Nanobody design against a bacterial plasmid stabilization protein

The target was a bacterial plasmid stabilization protein.

Target sequence: MEQKRFEVIFSPSAQKDLEKLEVDKALQLATDIKIYLETSPFPFGKTRIKKLTNFDPPLYRLRSGVFRIYYRIHPKEVIVLAITHKKNSEKFLKKFR

Starting nanobody, numbered sequentially rather than by an antibody scheme: QVQLQESGGGLVQAGDSLRLSCAASGRTFSDYIMGWFRQAPGKEREFVAASARKLYYVDSVKGRFTISRNNAKNTVYLQMNSLKPEDTAVYYCVAGNSSQGWFALYLYDDHYWGQGTQVTVSS

Structure prediction before any mutation:
Amino acid sequence: MEQKRFEVIFSPSAQKDLEKLEVDKALQLATDIKIYLETSPFPFGKTRIKKLTNFDPPLYRLRSGVFRIYYRIHPKEVIVLAITHKKNSEKFLKKFR
Amino acid sequence: QVQLQESGGGLVQAGDSLRLSCAASGRTFSDYIMGWFRQAPGKEREFVAASARKLYYVDSVKGRFTISRNNAKNTVYLQMNSLKPEDTAVYYCVAGNSSQGWFALYLYDDHYWGQGTQVTVSS
């Protein structure tokens, strides 16, 4: 049984992103994101997670199907900042630059 | 602190209707997102409905269940129509901070929960 290492928090913006989805899809996606990131938020050679360059503090991206999940890692917390469709990822990243 | 008390559960036949009530005490009710969860024997608790900025329902109850609230009475309701045996469960009222959004009721454990009310739907 994997042990939880981080509390996963969805920002107001990420919550709004989830609200665009049907309820069952949003619950499934948010659950998958939370479970994955509360134990394994670091890349460590994983192809699903990327540390994005030119961000301070570091910005990470989790790939989940057609979705891209952007988050930051803090002591004991992972803050999910946005959830985008892959076709909208460029537009989202310009907001943080 | 908020204390929640459910009522209105019971034994009904398939196709019947039932209305659950959840009274809140303590703090101003309008500051909370309110929701309903249920737990069938041997299963995990599952989200049913929430009253937040909008009304949210899982697909399995959409069109049959209606959540509503009366802030003046600090009460949230779940109107359950066209009940099926698979709706049999203990139903729990939940209150969460309004700043967290509706899915936070599902994902986080820092909410206020009622004691539950049993709904049993026989064929």

All structures and binding outcomes here were computed, not measured.

With F103→N, Y106→I and L107→Q in the binder's CDR3, predicted affinity fell far below that of the starting sequence, which remained the working design. F103 had rested against the target's F10, Q15 and L18, Y106 against L27, and L107 against F10, A30, T31 and K34. This candidate could not be placed reliably, but polar amides would plausibly suit that largely nonpolar surface poorly.

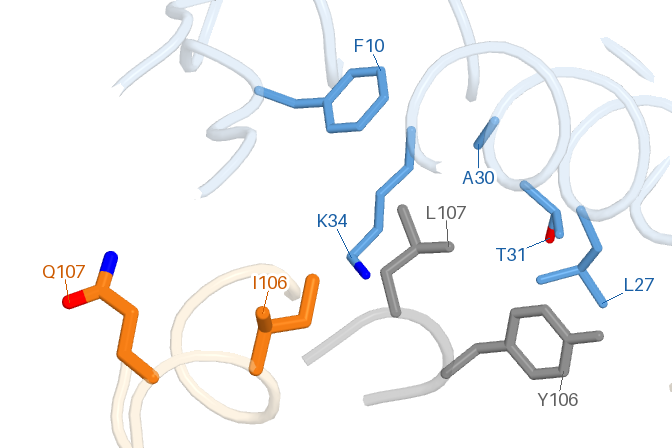
Y106→I and L107→Q laid onto the earlier pose near target F10, L27, A30, T31 and K34, with old side chains gray, new ones orange and target residues blue. Only one of the repeated predictions is pictured each time, with dashes for its possible hydrogen bonds; only those that persist from model to model count as bonds in the text.

In the candidate with Y57→L in CDR2 and Y106→L, modelled binding was stronger, and it became the working design. Position 57 only grazed the target either way. L106 extended the tyrosine's contact with target L27 to A26 and A30 and made a backbone hydrogen bond to K34, while binder F103 gained L29, A30 and I33 but left Q15. A smaller side chain may have seated CDR3 better on the helix.

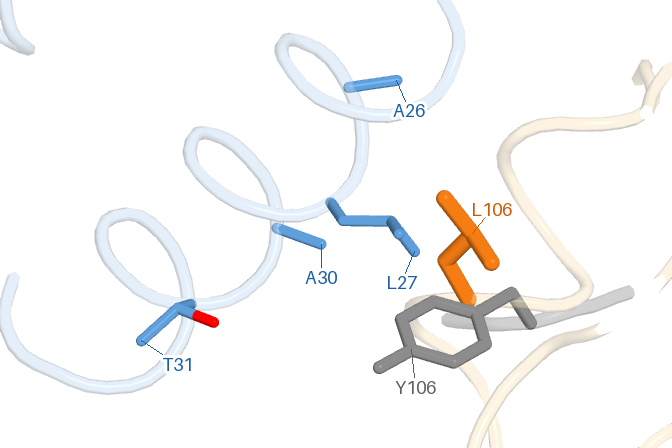
Y106→L beside target A26, L27, A30 and T31.

The predicted affinity of the R53→N, L107→V candidate was about the same, so it was not adopted. CDR2's R53 had no stable partner by this stage, and asparagine only brushed target E19. Valine gave up leucine's contacts with target V8, F10 and I33 but touched A30. A new salt bridge from binder D109 to target K34 may have compensated.

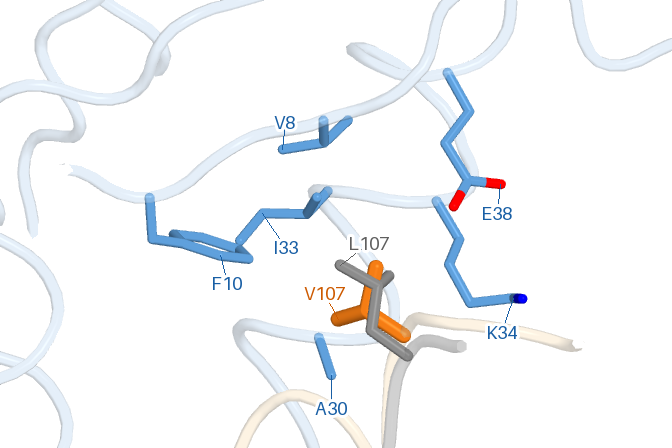
L107→V with target V8, F10, A30, I33, K34 and E38.

After R53→K, L106→Y and Y108→R, the binder was expected to lose affinity. K53 found no partner. R108 traded a hydrogen bond to the target's V8 backbone for a salt bridge with E7. Y106 lost target A26 and the bond to K34, and binder F103 left L29 and I33. The new charge pair apparently did not make up for these losses.

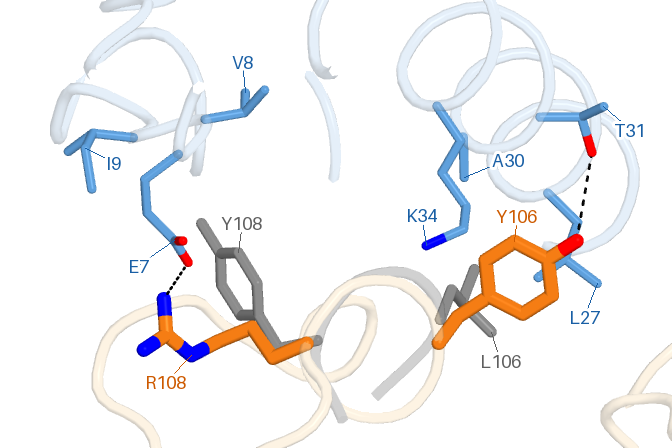
L106→Y and Y108→R near target E7, V8, L27, A30 and K34.

With L57→Y, D109→N and D110→N, computed affinity stayed roughly level, and the working design was kept. Position 57 still only skimmed target V23. Neither CDR3 aspartate had held a partner; N109 now grazed target E38 and N110 hydrogen-bonded to E7. Binder Y56 and Y108 lost hydrogen bonds, perhaps cancelling any benefit.

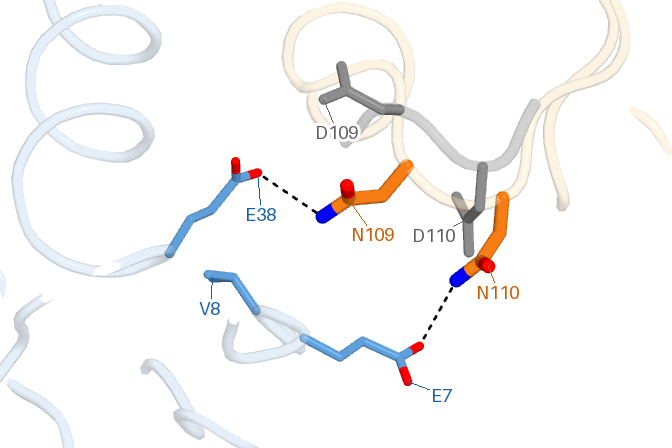
D109→N and D110→N near target E7, V8 and E38, with the old binder laid onto the new pose.

In the Y56→H, L106→I, L107→W candidate, predicted binding was stronger, making it the working design. H56 in CDR2 kept target V23 but lost the hydrogen bond to E19. I106 kept A26 and L27, giving up A30 and K34. W107 added A30 to leucine's V8, F10, I33 and K34, its broad ring spanning the target's strand and helix. Binder W102 also gained contact with E19 and a hydrogen bond to its backbone. This comparison alone could not apportion the credit.

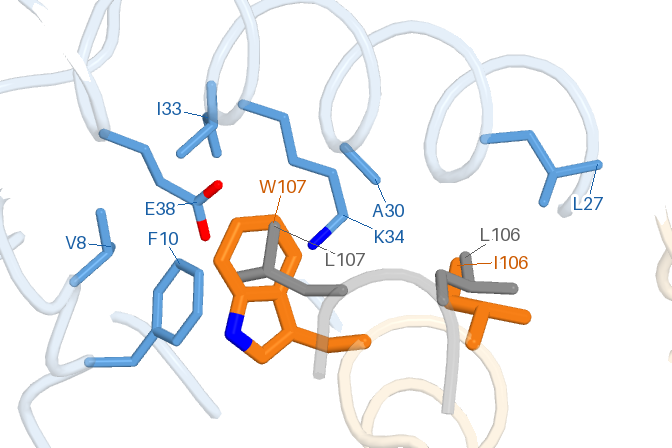
L107→W and L106→I against target V8, F10, L27, A30, I33 and K34.

The D109→N, D110→N candidate appeared to have much the same modelled affinity and was set aside. Neither position engaged the target before or after, which probably explains why removing the charges mattered little.

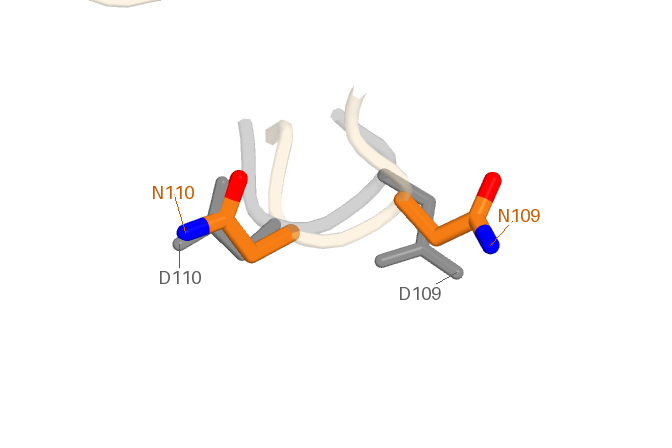
D109→N and D110→N, with no target residue close enough to draw.

After W107→L and D109→N, the binder showed a large predicted loss of affinity. Leucine retained target F10 and A30 but lost V8 and I33, and binder W102 lost its hydrogen bond to the E19 backbone. N109 touched nothing and had just been tolerated, so the smaller side chain at 107 was the likely cause.

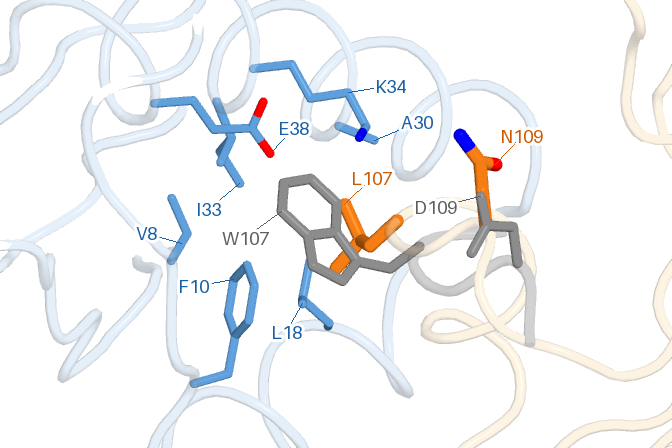
W107→L and D109→N near target V8, F10, A30, I33 and K34.

With I106→L, W107→L and D109→N, expected affinity decreased. L106 regained target A30 and the backbone bond to K34, and binder F103 recovered L29 and I33, which may explain why the loss was milder than the previous candidate's. Still, L107 missed target V8, and W102's hydrogen bonds to E19 disappeared.

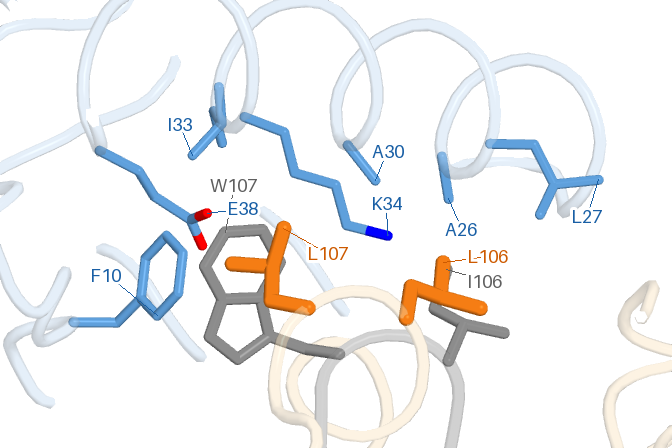
W107→L and I106→L against target F10, A26, L27, A30, I33 and K34.

In the L57→Y, D109→N candidate, computed binding was about as strong as in the working design, which stayed. Either residue at 57 merely brushed target V23, and position 109 remained unengaged.

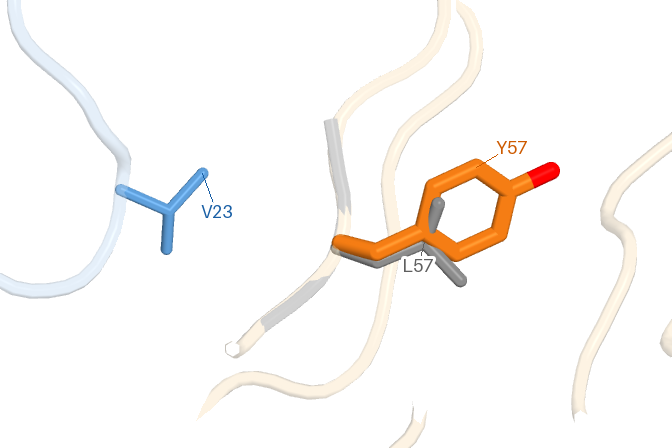
L57→Y beside target V23.

The predicted affinity of the L57→Y, W107→L candidate was far lower. Y57 again only grazed target V23. Leucine at 107 kept most of tryptophan's partners but not V8, and the hydrogen bonds from binder W102 to target E19 and from D59 to D24 vanished. Since L57→Y had been tolerated, this again implicated position 107.

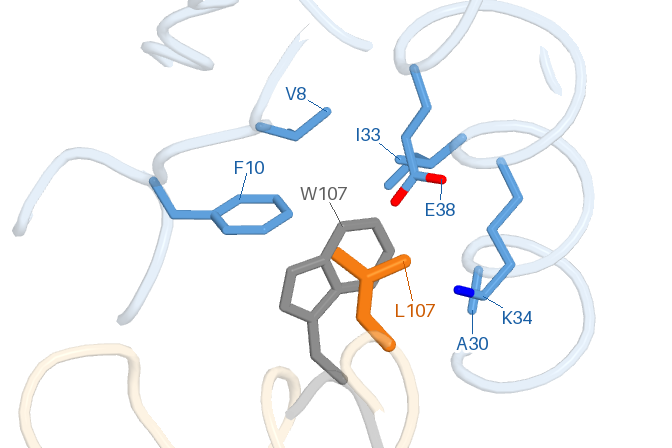
W107→L with target V8, F10, A30, I33 and K34.

After H56→Y, I106→L and H111→I, modelled affinity declined. Position 56 still met target V23, position 106 still met A26 and L27, and CDR3's 111 touched nothing. Binder W102 lost its hydrogen bond to the E19 backbone, but the mutated residues' own contacts did not explain the result.

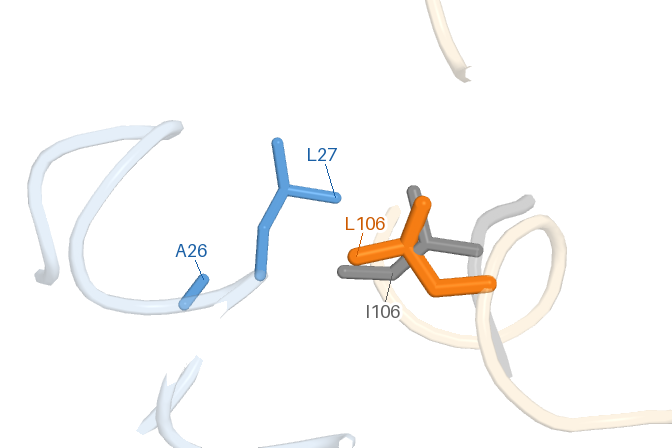
I106→L beside target A26 and L27.

With H56→Y, W107→L and D110→N, predicted affinity dropped sharply. Y56 regained its hydrogen bond to target E19, but binder W102 lost its hold on that residue, and L107 lacked V8 and A30. N110 made no contact. The recovered bond apparently could not replace what tryptophan at 107 had supplied.

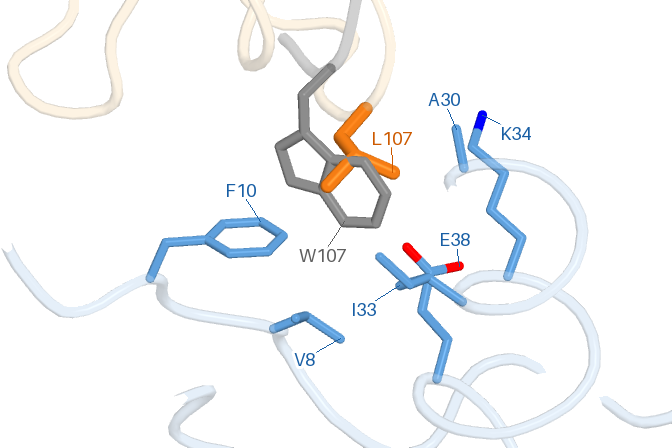
W107→L near target V8, F10, A30, I33 and K34.

In the L57→V, V58→H, Y108→M candidate, expected binding was much weaker. All three positions had touched the target only lightly, 57 and 58 around V23 and 108 at F10, a contact methionine lost. Binder H56 also left target V23, and D59 lost its backbone bond to D24. The mutations may have displaced CDR2, though none could be blamed alone.

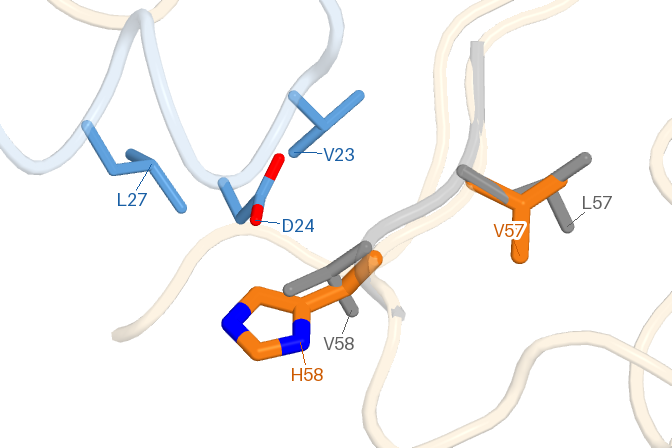
V58→H and L57→V near target V23, D24 and L27.

The computed affinity of the W107→L, D110→N candidate was far lower. N110 had no partner, while L107 again failed to reach target V8 and binder W102 again let go of E19. This recurring pattern suggested that W107 both covered its own patch and helped position the rest of CDR3.

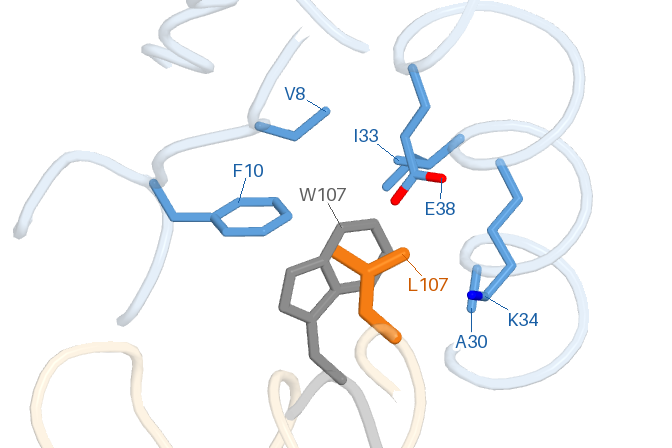
W107→L among target V8, F10, A30, I33 and K34.

After L57→W, D59→L and F103→H, the binder suffered a large predicted loss, and no trustworthy placement emerged. L57 had been peripheral, but D59 had lain against target D24 with a backbone hydrogen bond, despite their like charges. F103 had nestled among target F10, L18, A26 and A30, where a more polar histidine would plausibly fit poorly.

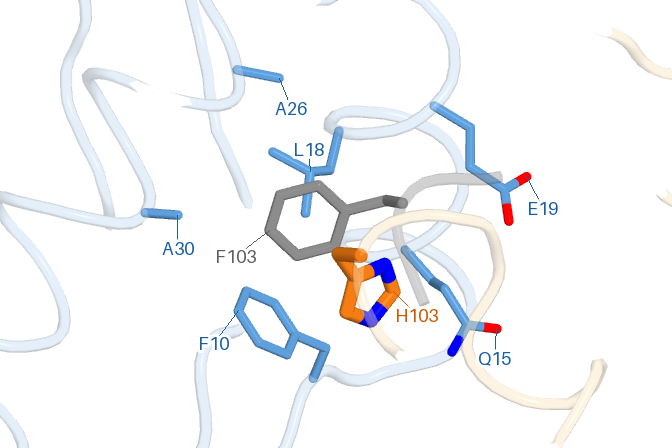
F103→H with target F10, Q15, L18, E19, A26 and A30.

With G101→Q, F103→Y and Y108→H, modelled affinity fell steeply. Q101 reached target Q15, while H108 lost the light touch on F10. Y103 kept F10 and L18 but lost A26, A30 and the backbone bond to E19, and binder W102 also left E19. The added hydroxyl may have fitted badly, or replacing the flexible glycine may have reshaped the loop.

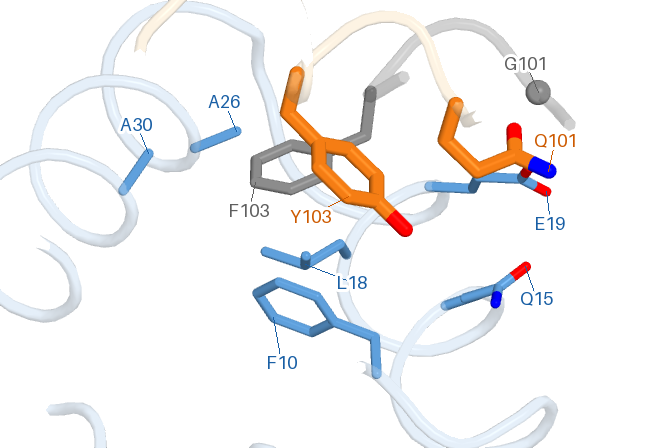
F103→Y and G101→Q near target F10, Q15, L18, E19, A26 and A30.

The best design overall was therefore the working design carrying Y56→H, Y57→L, Y106→I and L107→W. It had a confidently modelled interface and was predicted to bind far better than the start.

Final sequence: QVQLQESGGGLVQAGDSLRLSCAASGRTFSDYIMGWFRQAPGKEREFVAASARKLHLVDSVKGRFTISRNNAKNTVYLQMNSLKPEDTAVYYCVAGNSSQGWFALIWYDDHYWGQGTQVTVSS

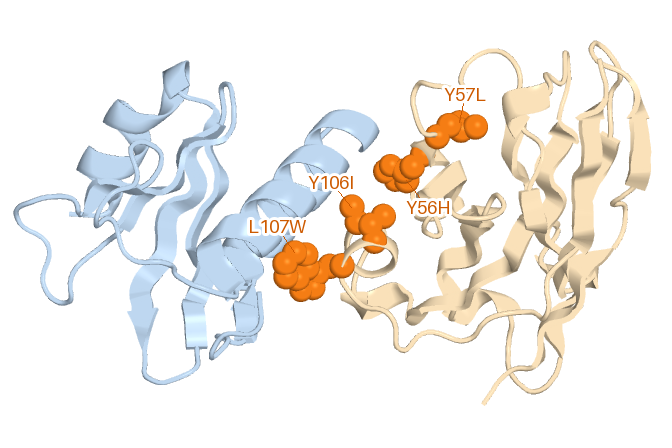
The final complex, with the target pale blue, the binder pale orange and side chains that differ from the start as orange spheres.

For this target, the predictions favored a hydrophobic CDR3 covering the helical face and adjoining strand. Tryptophan at binder position 107, across target V8, F10, A30, I33 and K34, had the best support: once it was present, every candidate restoring leucine fared worse. The favored design also had a branched aliphatic residue at 106 against A26 and L27, phenylalanine at 103 among F10, L18, A26 and A30, and the never-mutated W102 against V23 and A26, hydrogen-bonded to E19. Framework F47 and CDR2's H56 met target V23, and D59 bonded to D24 through the backbone.

The predictions argued against shrinking W107 and, less certainly because other mutations came along, against more polar residues at 103 or disturbing CDR2 around 58 and 59. Leucine or tyrosine served at 57, and aspartate or asparagine at 109 and 110. New polar contacts at the edge, such as those to target E7, brought no net predicted gain.